A phenylalanine on a short helix marks the site examined here on YbeY, a bacterial endoribonuclease involved in ribosomal RNA maturation. Basic residues flank it, and a strand and loop bearing further hydrophobic side chains lie nearby. The binder was a 64-residue minibinder with three helices. All structures were computed, and every outcome rests on scoring those predicted interfaces rather than on measurement.

Target sequence: MPKVQIRNLQRKMVDTEFLGKVASMVLNDNLASRKKKEISIALVDIKRMARLNEKFRRVKEPTDVLAFPLGGEFISTENLLGEVVVSVDKAEEQARERGHSLESELALLTVHGVLHLLGYTDEDEDKRKIMQDKEEKILHFFRIELSSERREINEREKE

Starting binder: DDDEDIDLENLTAEEFEALIKRLLKEGKGAQLAEIFAANVPDDDEERDKVLKKMKKKFGLKVYA

The two are predicted to dock like this:
Amino acid sequence: MPKVQIRNLQRKMVDTEFLGKVASMVLNDNLASRKKKEISIALVDIKRMARLNEKFRRVKEPTDVLAFPLGGEFISTENLLGEVVVSVDKAEEQARERGHSLESELALLTVHGVLHLLGYTDEDEDKRKIMQDKEEKILHFFRIELSSERREINEREKE
Amino acid sequence: DDDEDIDLENLTAEEFEALIKRLLKEGKGAQLAEIFAANVPDDDEERDKVLKKMKKKFGLKVYA
């Protein structure tokens, strides 16, 4: 069975058990075998996210989610896919802007990050559509609807 | 947050795997991202060199 480790490293209360179910659903829907795959998810404040985003992407502003996939020359018997880092503060801001709950926004960002750990990318329109379709499928299972405005904003921030 | 002093350039693949197993077992958050971040220098040219090494050695390409 896949293992999902979620750590809440910031002050707001978050239903990490729910986010674990969301992440597990993404893994189960996208893996032929569930055993020996592991991921790490960290919920952080906006200051930590801004520092990470500056270090790795050379952007001096926070973002909502970062994904750190593992691969390359590294080979692991534990099959750790990587880590997803989510800014709860940024997610709350975005949830208010879009008129849905913090929990819905955190679920979306979790799915987005885990899909990146699984090797999905969104650098062109076809790849972005594939990723968006998978995001919508998972969120629909949990009765969460995506806003068209939300998707457009995320695409602009990546530029 | 400079308390973790781990030098990724000197770790073997086995040592890195053992570190990751320990972090996952202990339930500590964001340790993977912070471990990589601690090894990214402030200088733009050196940062690019280190990020290329991280991508090659660990497959690390950060997505938003």

In the starting model, the binder's second and third helices and adjoining loops gathered around the target's Phe56, Phe68 and Leu70. Its first helix lay near the target's Phe74, and its tail reached the target's His112 and His116. Each step mutated the best binder so far, called the parent, and was compared with it.

## Step 1: position 62

Valine 62, a tail residue lying against the target's Phe56, Arg57, Leu66 and Phe68, was changed to tryptophan. The variant matched the parent in silico and was not kept. The indole hydrogen-bonded to the backbone of the target's Phe56 but did not reach Leu66, so gains and losses may have cancelled.

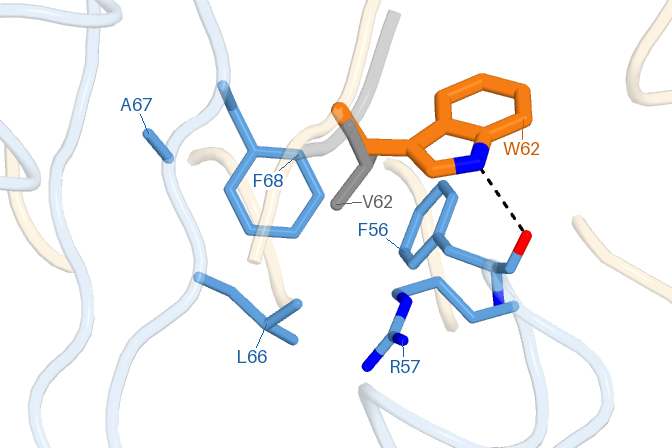
Valine 62 to tryptophan, with the old side chain in gray, the new one in orange and the target's Phe56, Arg57, Leu66, Ala67 and Phe68 in blue. These views use one predicted model apiece and draw its polar contacts as dashes; some don't hold up in repeat predictions, and the text doesn't count them.

## Step 2: position 47

In the third helix, arginine 47 was mutated to glutamate. It had rested on the target's Arg58 despite their like charges. The mutant underperformed in silico and was dropped. Glutamate only grazed the target's Glu54, Lys55 and Arg58 and formed no salt bridge, suggesting that arginine's long side chain offered more than an opposite charge did.

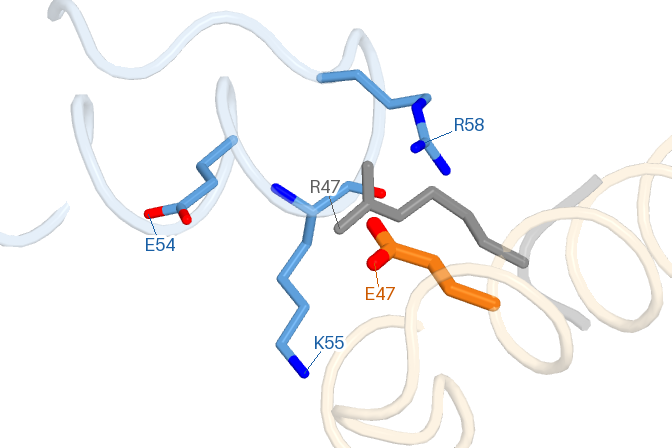
Arginine 47 to glutamate, near the target's Glu54, Lys55 and Arg58.

## Step 3: position 61

Lysine 61, in the tail, had only brushed the target's Ala67 and Pro69 and was changed to serine. This variant outperformed the parent in silico and replaced it. Ser61 settled against the target's Pro69 with a hydrogen bond between their backbones. Better seating of the tail may explain the gain, although such a bond does not require serine.

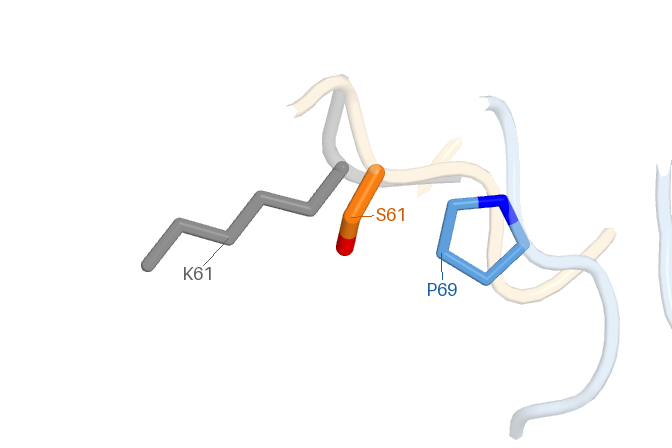
Lysine 61 to serine, beside the target's Pro69.

## Step 4: position 24

Leucine 24 of the first helix was mutated to alanine. It had contacted the target's Glu38 and Leu80, with a backbone hydrogen bond to Gln5. In silico, the variant underperformed, and leucine stayed. Ala24 touched the target's Glu78 instead, and the binder's Ala13 and Ile20 lost their hydrophobic partners, so the helix had probably shifted unfavorably in this parent.

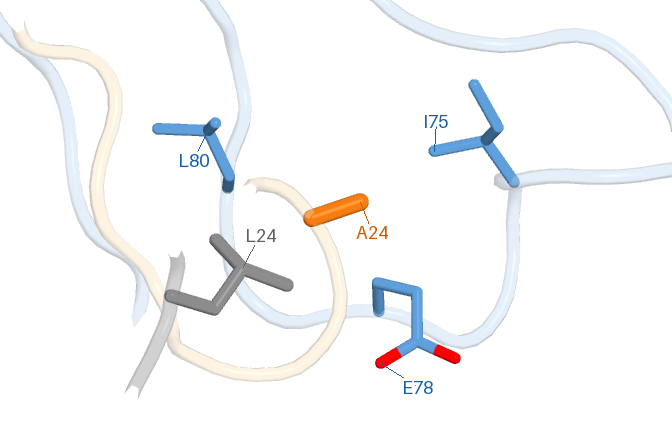
Leucine 24 to alanine, with the old binder laid onto the new pose near the target's Ile75, Glu78 and Leu80.

## Step 5: position 44

Aspartate 44 to asparagine altered a third-helix residue that leaned on the target's Arg58 and hydrogen-bonded to it through the backbone. Performance in silico was essentially unchanged, and the parent stood. Asn44 made only faint contact with that arginine, which suggests that the original interaction contributed little.

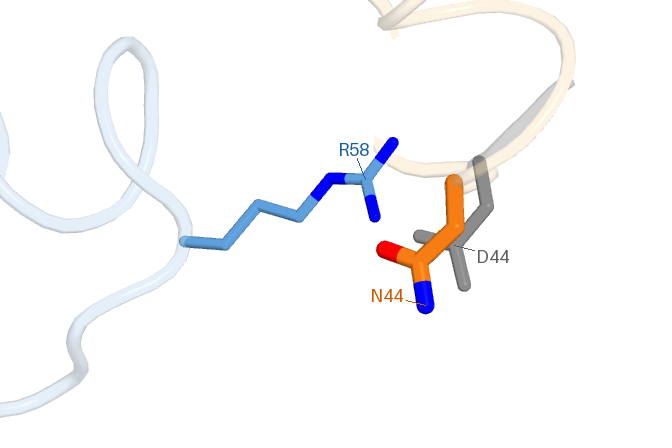
Aspartate 44 to asparagine, next to the target's Arg58.

## Step 6: position 62

Valine 62 to tryptophan was tested on the Ser61 parent, where valine contacted the target's Phe56, Arg57 and Phe68. The two were level in silico, so valine remained. Tryptophan again bonded to the backbone of the target's Phe56 and met both phenylalanines, this time missing Arg57. The position apparently accepted extra bulk without profiting from it.

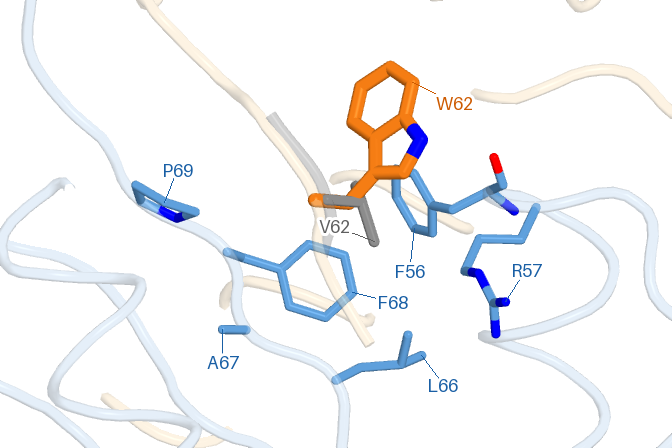
Valine 62 to tryptophan, among target residues including Phe56, Arg57 and Phe68.

## Step 7: position 31

Glutamine 31, just before the second helix and in slight contact with the target's Glu83, became serine. The mutant outperformed in silico and was carried forward. Serine itself made only light contacts, but the backbones of the binder's Leu23 and Ala30 now bonded to the target's Arg7, and that of Gly29 to Arg48. The smaller side chain may have let this loop approach more closely, even as the binder's Leu24 gave up several contacts.

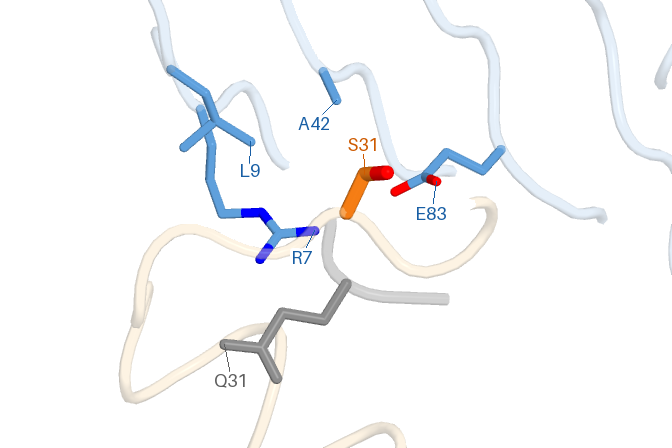
Glutamine 31 to serine, near the target's Arg7, Leu9, Ala42 and Glu83.

## Step 8: positions 57 and 63

Lysine 57 to methionine was combined with tyrosine 63 to phenylalanine. The lysine, in the third helix, had lain on the target's Phe74. The tyrosine, in the tail, had touched the target's Pro69, His116 and Thr121 and paired backbones with Ala67. Together the mutations underperformed in silico and were discarded. Both new residues kept these contacts, but the binder's Phe16 and Phe58 lost the target's Phe74. That loosening may have mattered, though neither mutation could be singled out.

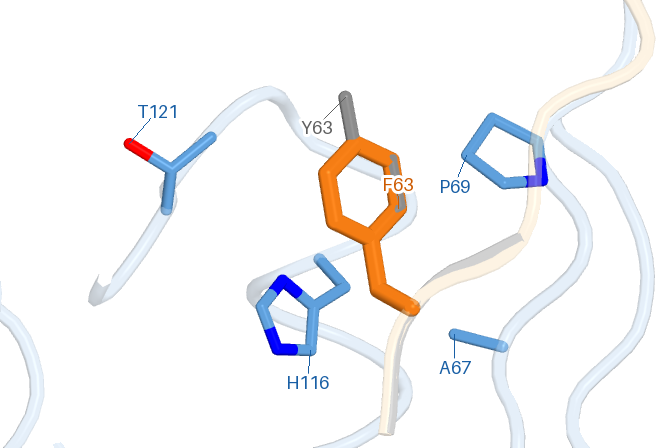
Tyrosine 63 to phenylalanine, with the target's Ala67, Pro69, His116 and Thr121.

## Step 9: position 17

Glutamate 17, on the first helix, had marginal contact with the target's Thr77 and was mutated to alanine. The result was a tie in silico, leaving the parent in place. Alanine had no lasting contact with the target, consistent with a peripheral position.

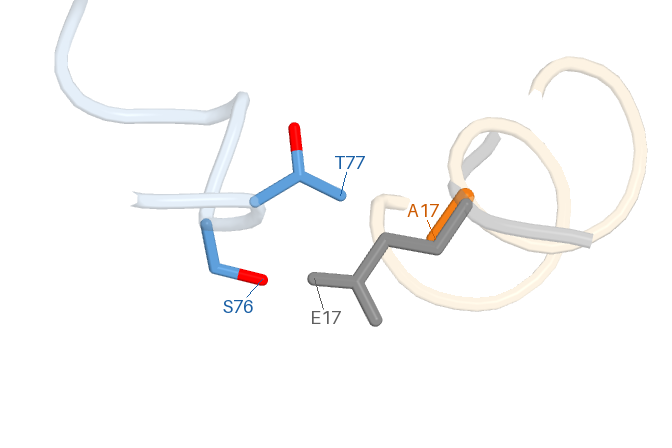
Glutamate 17 to alanine, near the target's Ser76 and Thr77.

## Step 10: position 40

Valine 40 to histidine changed the loop after the second helix, where valine sat on the target's Lys55 and Phe56 and bonded to Lys55 through its backbone. The variant underperformed by a wide margin in silico and was set aside. Histidine retained those contacts, but the binder's Arg47 lost its hold on the target's Lys55 and Arg58. The larger, more polar ring perhaps fitted poorly and disturbed the adjacent helix.

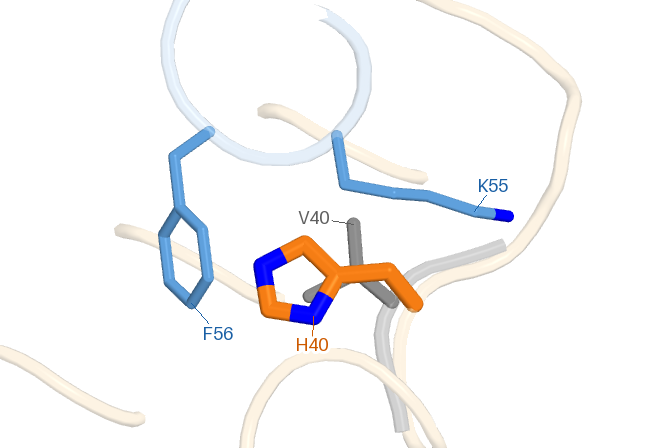
Valine 40 to histidine, against the target's Lys55 and Phe56.

## Step 11: position 16

Phenylalanine 16 of the first helix, which touched the target's Phe74 and Ile75, was changed to tyrosine. In silico it performed on a par with the parent and was not adopted. Tyr16 kept the target's Phe74 but not Ile75, so an aromatic contact with the former may have been enough.

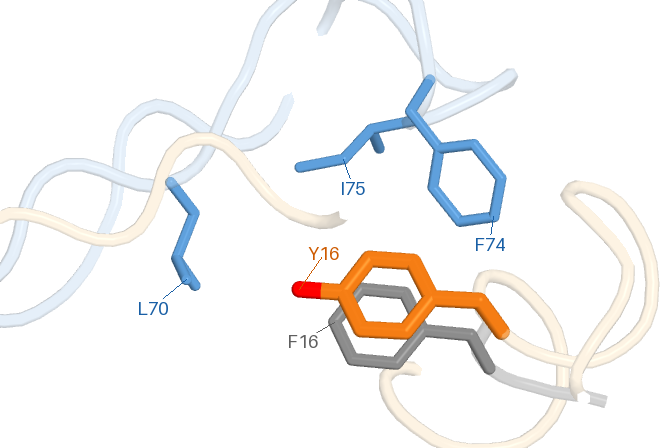
Phenylalanine 16 to tyrosine, beside the target's Leu70, Phe74 and Ile75.

## Step 12: positions 24 and 58

Leucine 24 to alanine was paired with phenylalanine 58 to tyrosine. In this parent the leucine contacted the target's Gln5, while the phenylalanine, ending the third helix, met the target's Phe74 and shared a backbone hydrogen bond with Gly71. The double mutant outperformed in silico and became the parent. Both new residues preserved these interactions, and the binder's Glu34 gained packing against the target's Arg48. The contacts do not clearly explain the gain. Alanine alone had underperformed in step 4, but on a different parent, so tyrosine cannot be given the credit.

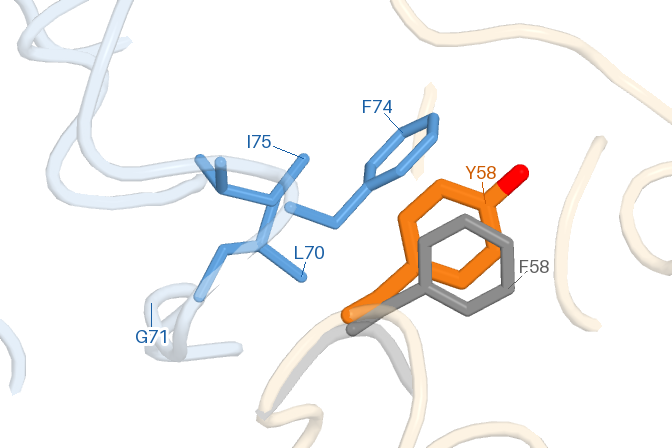
Phenylalanine 58 to tyrosine, near the target's Leu70, Gly71, Phe74 and Ile75.

## Step 13: position 36

In the second helix, phenylalanine 36 rested on the target's Leu70 and was mutated to tyrosine. The mutant underperformed heavily in silico, and phenylalanine stayed. Tyr36 lay against the target's Phe68 instead, while the binder's Ala13 and Phe16 came away from the target's Phe74. A hydroxyl is costly to bury among nonpolar groups and may have forced this rearrangement.

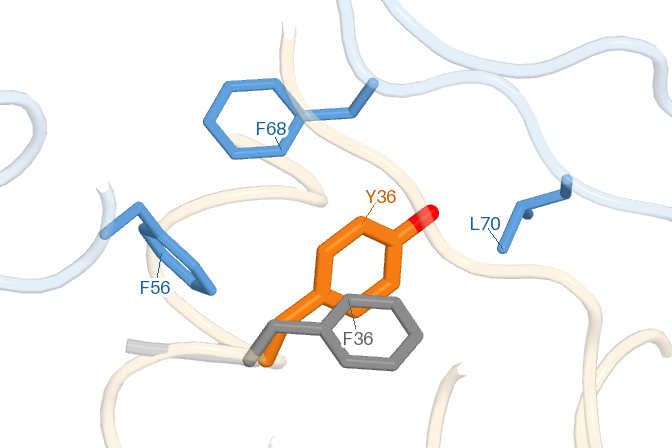
Phenylalanine 36 to tyrosine, among the target's Phe56, Phe68 and Leu70.

## Step 14: position 13

Alanine 13 to valine enlarged a first-helix residue touching the target's Phe74. The variant neither outperformed nor underperformed in silico and was not retained. Valine met the same ring and added no partners, so the extra methyl groups seemingly had little to gain.

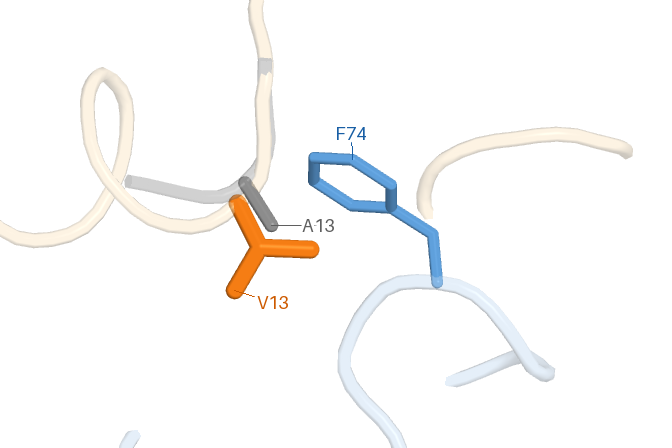
Alanine 13 to valine, next to the target's Phe74.

## Step 15: position 61

Serine 61, which lay on the target's Pro69 and paired backbones with it, was returned to lysine. The reversion drew level with the parent in silico, and serine was kept. Lysine now made the same contacts, suggesting that in this parent the tail's placement no longer depended on serine.

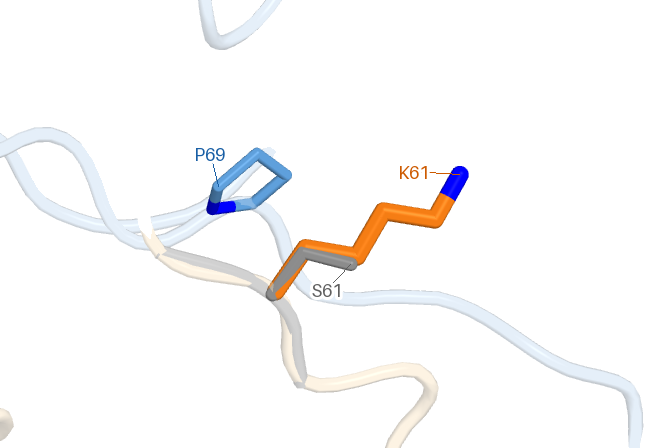
Serine 61 to lysine, beside the target's Pro69.

## Step 16: position 60

Leucine 60, a tail residue nestled among the target's Phe56, Phe68 and Leu70, was changed to lysine. A large underperformance followed in silico, and the mutation was dropped. Lysine left that cluster and only skimmed the target's Pro69. The binder's Phe36 and Ser61 also lost the target's Leu70 and Pro69, respectively. The hydrophobic patch probably could not accommodate a charge.

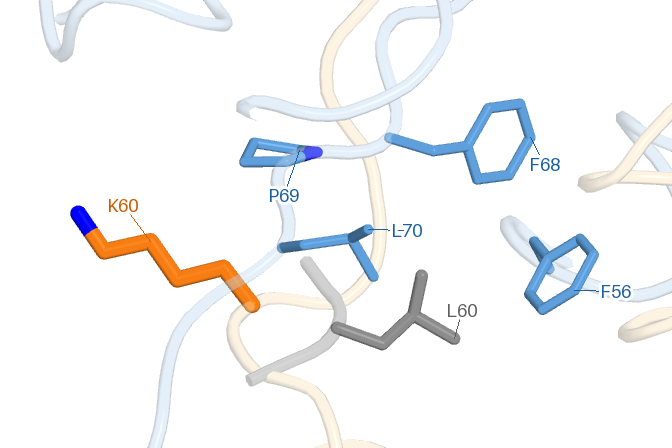
Leucine 60 to lysine, with the target's Phe56, Phe68, Pro69 and Leu70.

## Step 17: positions 28 and 34

Lysine 28 to aspartate accompanied glutamate 34 to phenylalanine. The lysine, in a loop, had grazed the target's Arg7 and Leu9. The glutamate, in the second helix, had contacted the target's Leu52 and formed a salt bridge with Arg48. In silico the pair underperformed markedly, and neither was kept. Asp28 formed a salt bridge with the target's Arg7, and Phe34 touched the target's Val44, Arg48 and Leu52. However, that Arg48 lost both its salt bridge and its bond to the binder's Gly29. This is a plausible cause, though the mutations were not tested separately.

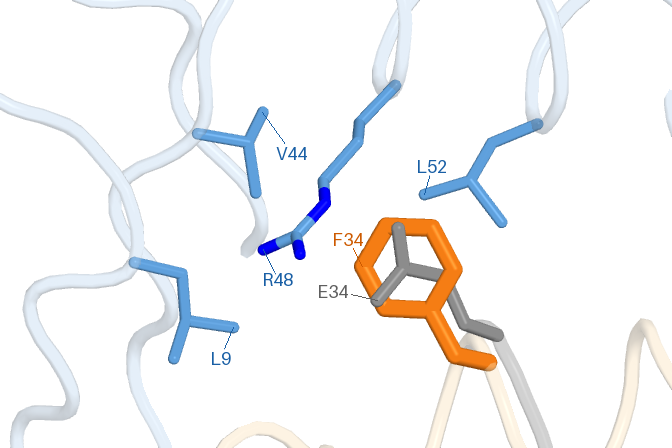
Glutamate 34 to phenylalanine, near the target's Leu9, Val44, Arg48 and Leu52.

## Step 18: position 57

Lysine 57, lying along the target's Phe74, was mutated to aspartate. This variant underperformed the parent substantially in silico and was discarded. Aspartate scarcely reached the ring, and the binder's Ala24 and Glu34 lost packing elsewhere. A long, positively charged side chain probably suits an aromatic face better than a short carboxylate does.

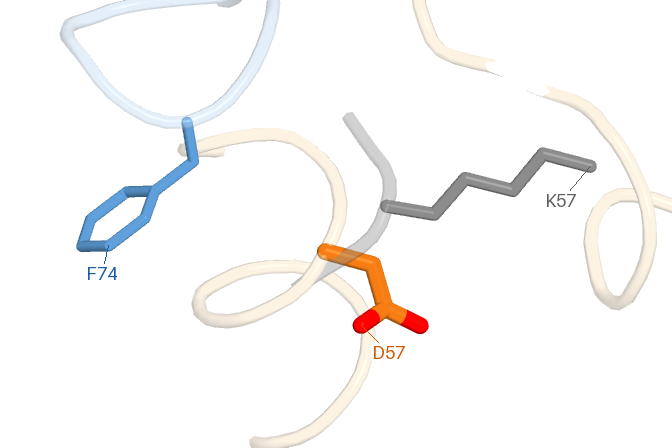
Lysine 57 to aspartate, beside the target's Phe74.

## Step 19: positions 51 and 57

Leucine 51 to alanine and lysine 57 to methionine were made together in the third helix, where they had contacted the target's Phe56 and Phe74, respectively. The combination underperformed severely in silico, so the parent stood. Ala51 had no stable target contact. Met57 stayed on the target's Phe74, but the binder's Phe16 and Tyr58 lost it, echoing step 8. Either a gap beside the target's Phe56 or the missing lysine could have contributed.

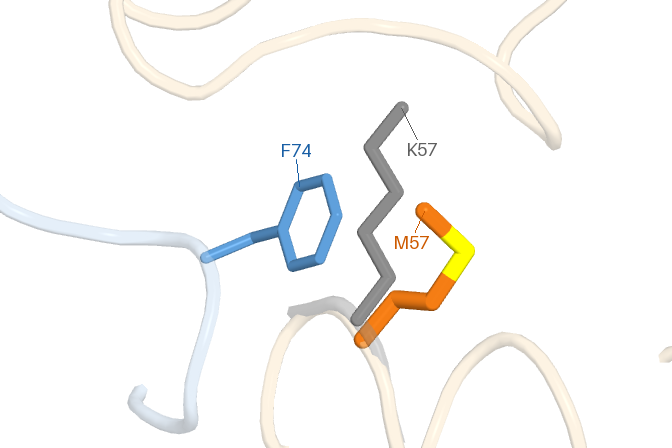
Lysine 57 to methionine, against the target's Phe74.

## The final design

The best design came from step 12. It carried leucine 24 to alanine, glutamine 31 to serine, phenylalanine 58 to tyrosine and lysine 61 to serine. It far outperformed the starting binder in silico, and its interface was predicted with confidence.

Final binder: DDDEDIDLENLTAEEFEALIKRLAKEGKGASLAEIFAANVPDDDEERDKVLKKMKKKYGLSVYA

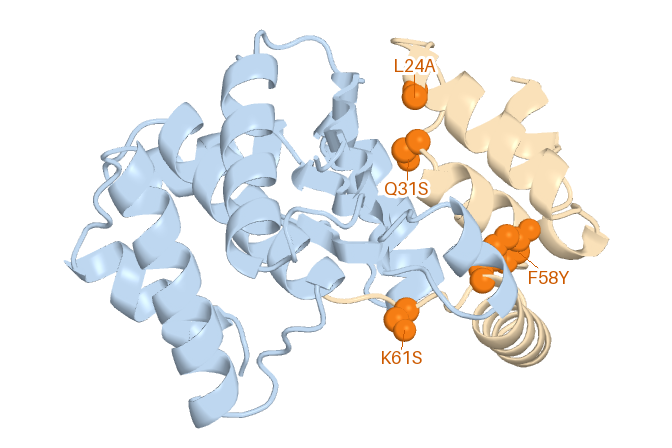
The final complex, with the target in pale blue, the binder in pale orange and the side chains that differ from the start as orange spheres.

The predictions favored nonpolar cover for the target's Phe56, Phe68 and Leu70, supplied by the binder's Phe36, Val40, Leu60 and probably Leu51. A hydroxyl at binder position 36, histidine at 40 and a charge at 60 were each strongly disfavored, whereas position 62 accepted valine or tryptophan. Around the target's Phe74, the models kept aromatic residues at binder positions 16 and 58 and favored lysine at 57. Every variant lacking that lysine underperformed, though only aspartate was tested alone.

At the polar rim, the predictions favored serine over glutamine at binder position 31, with the nearby backbone bonding to the target's Arg7 and Arg48. They also supported, less certainly, keeping the binder's Glu34 paired with that Arg48. Charge matching alone was a poor guide, since arginine at binder position 47 outperformed glutamate beside the target's Arg58. The favored tail paired its backbone with the target's Ala67 and Pro69, while the substitutions tried at binder positions 13, 17 and 44 made little predicted difference.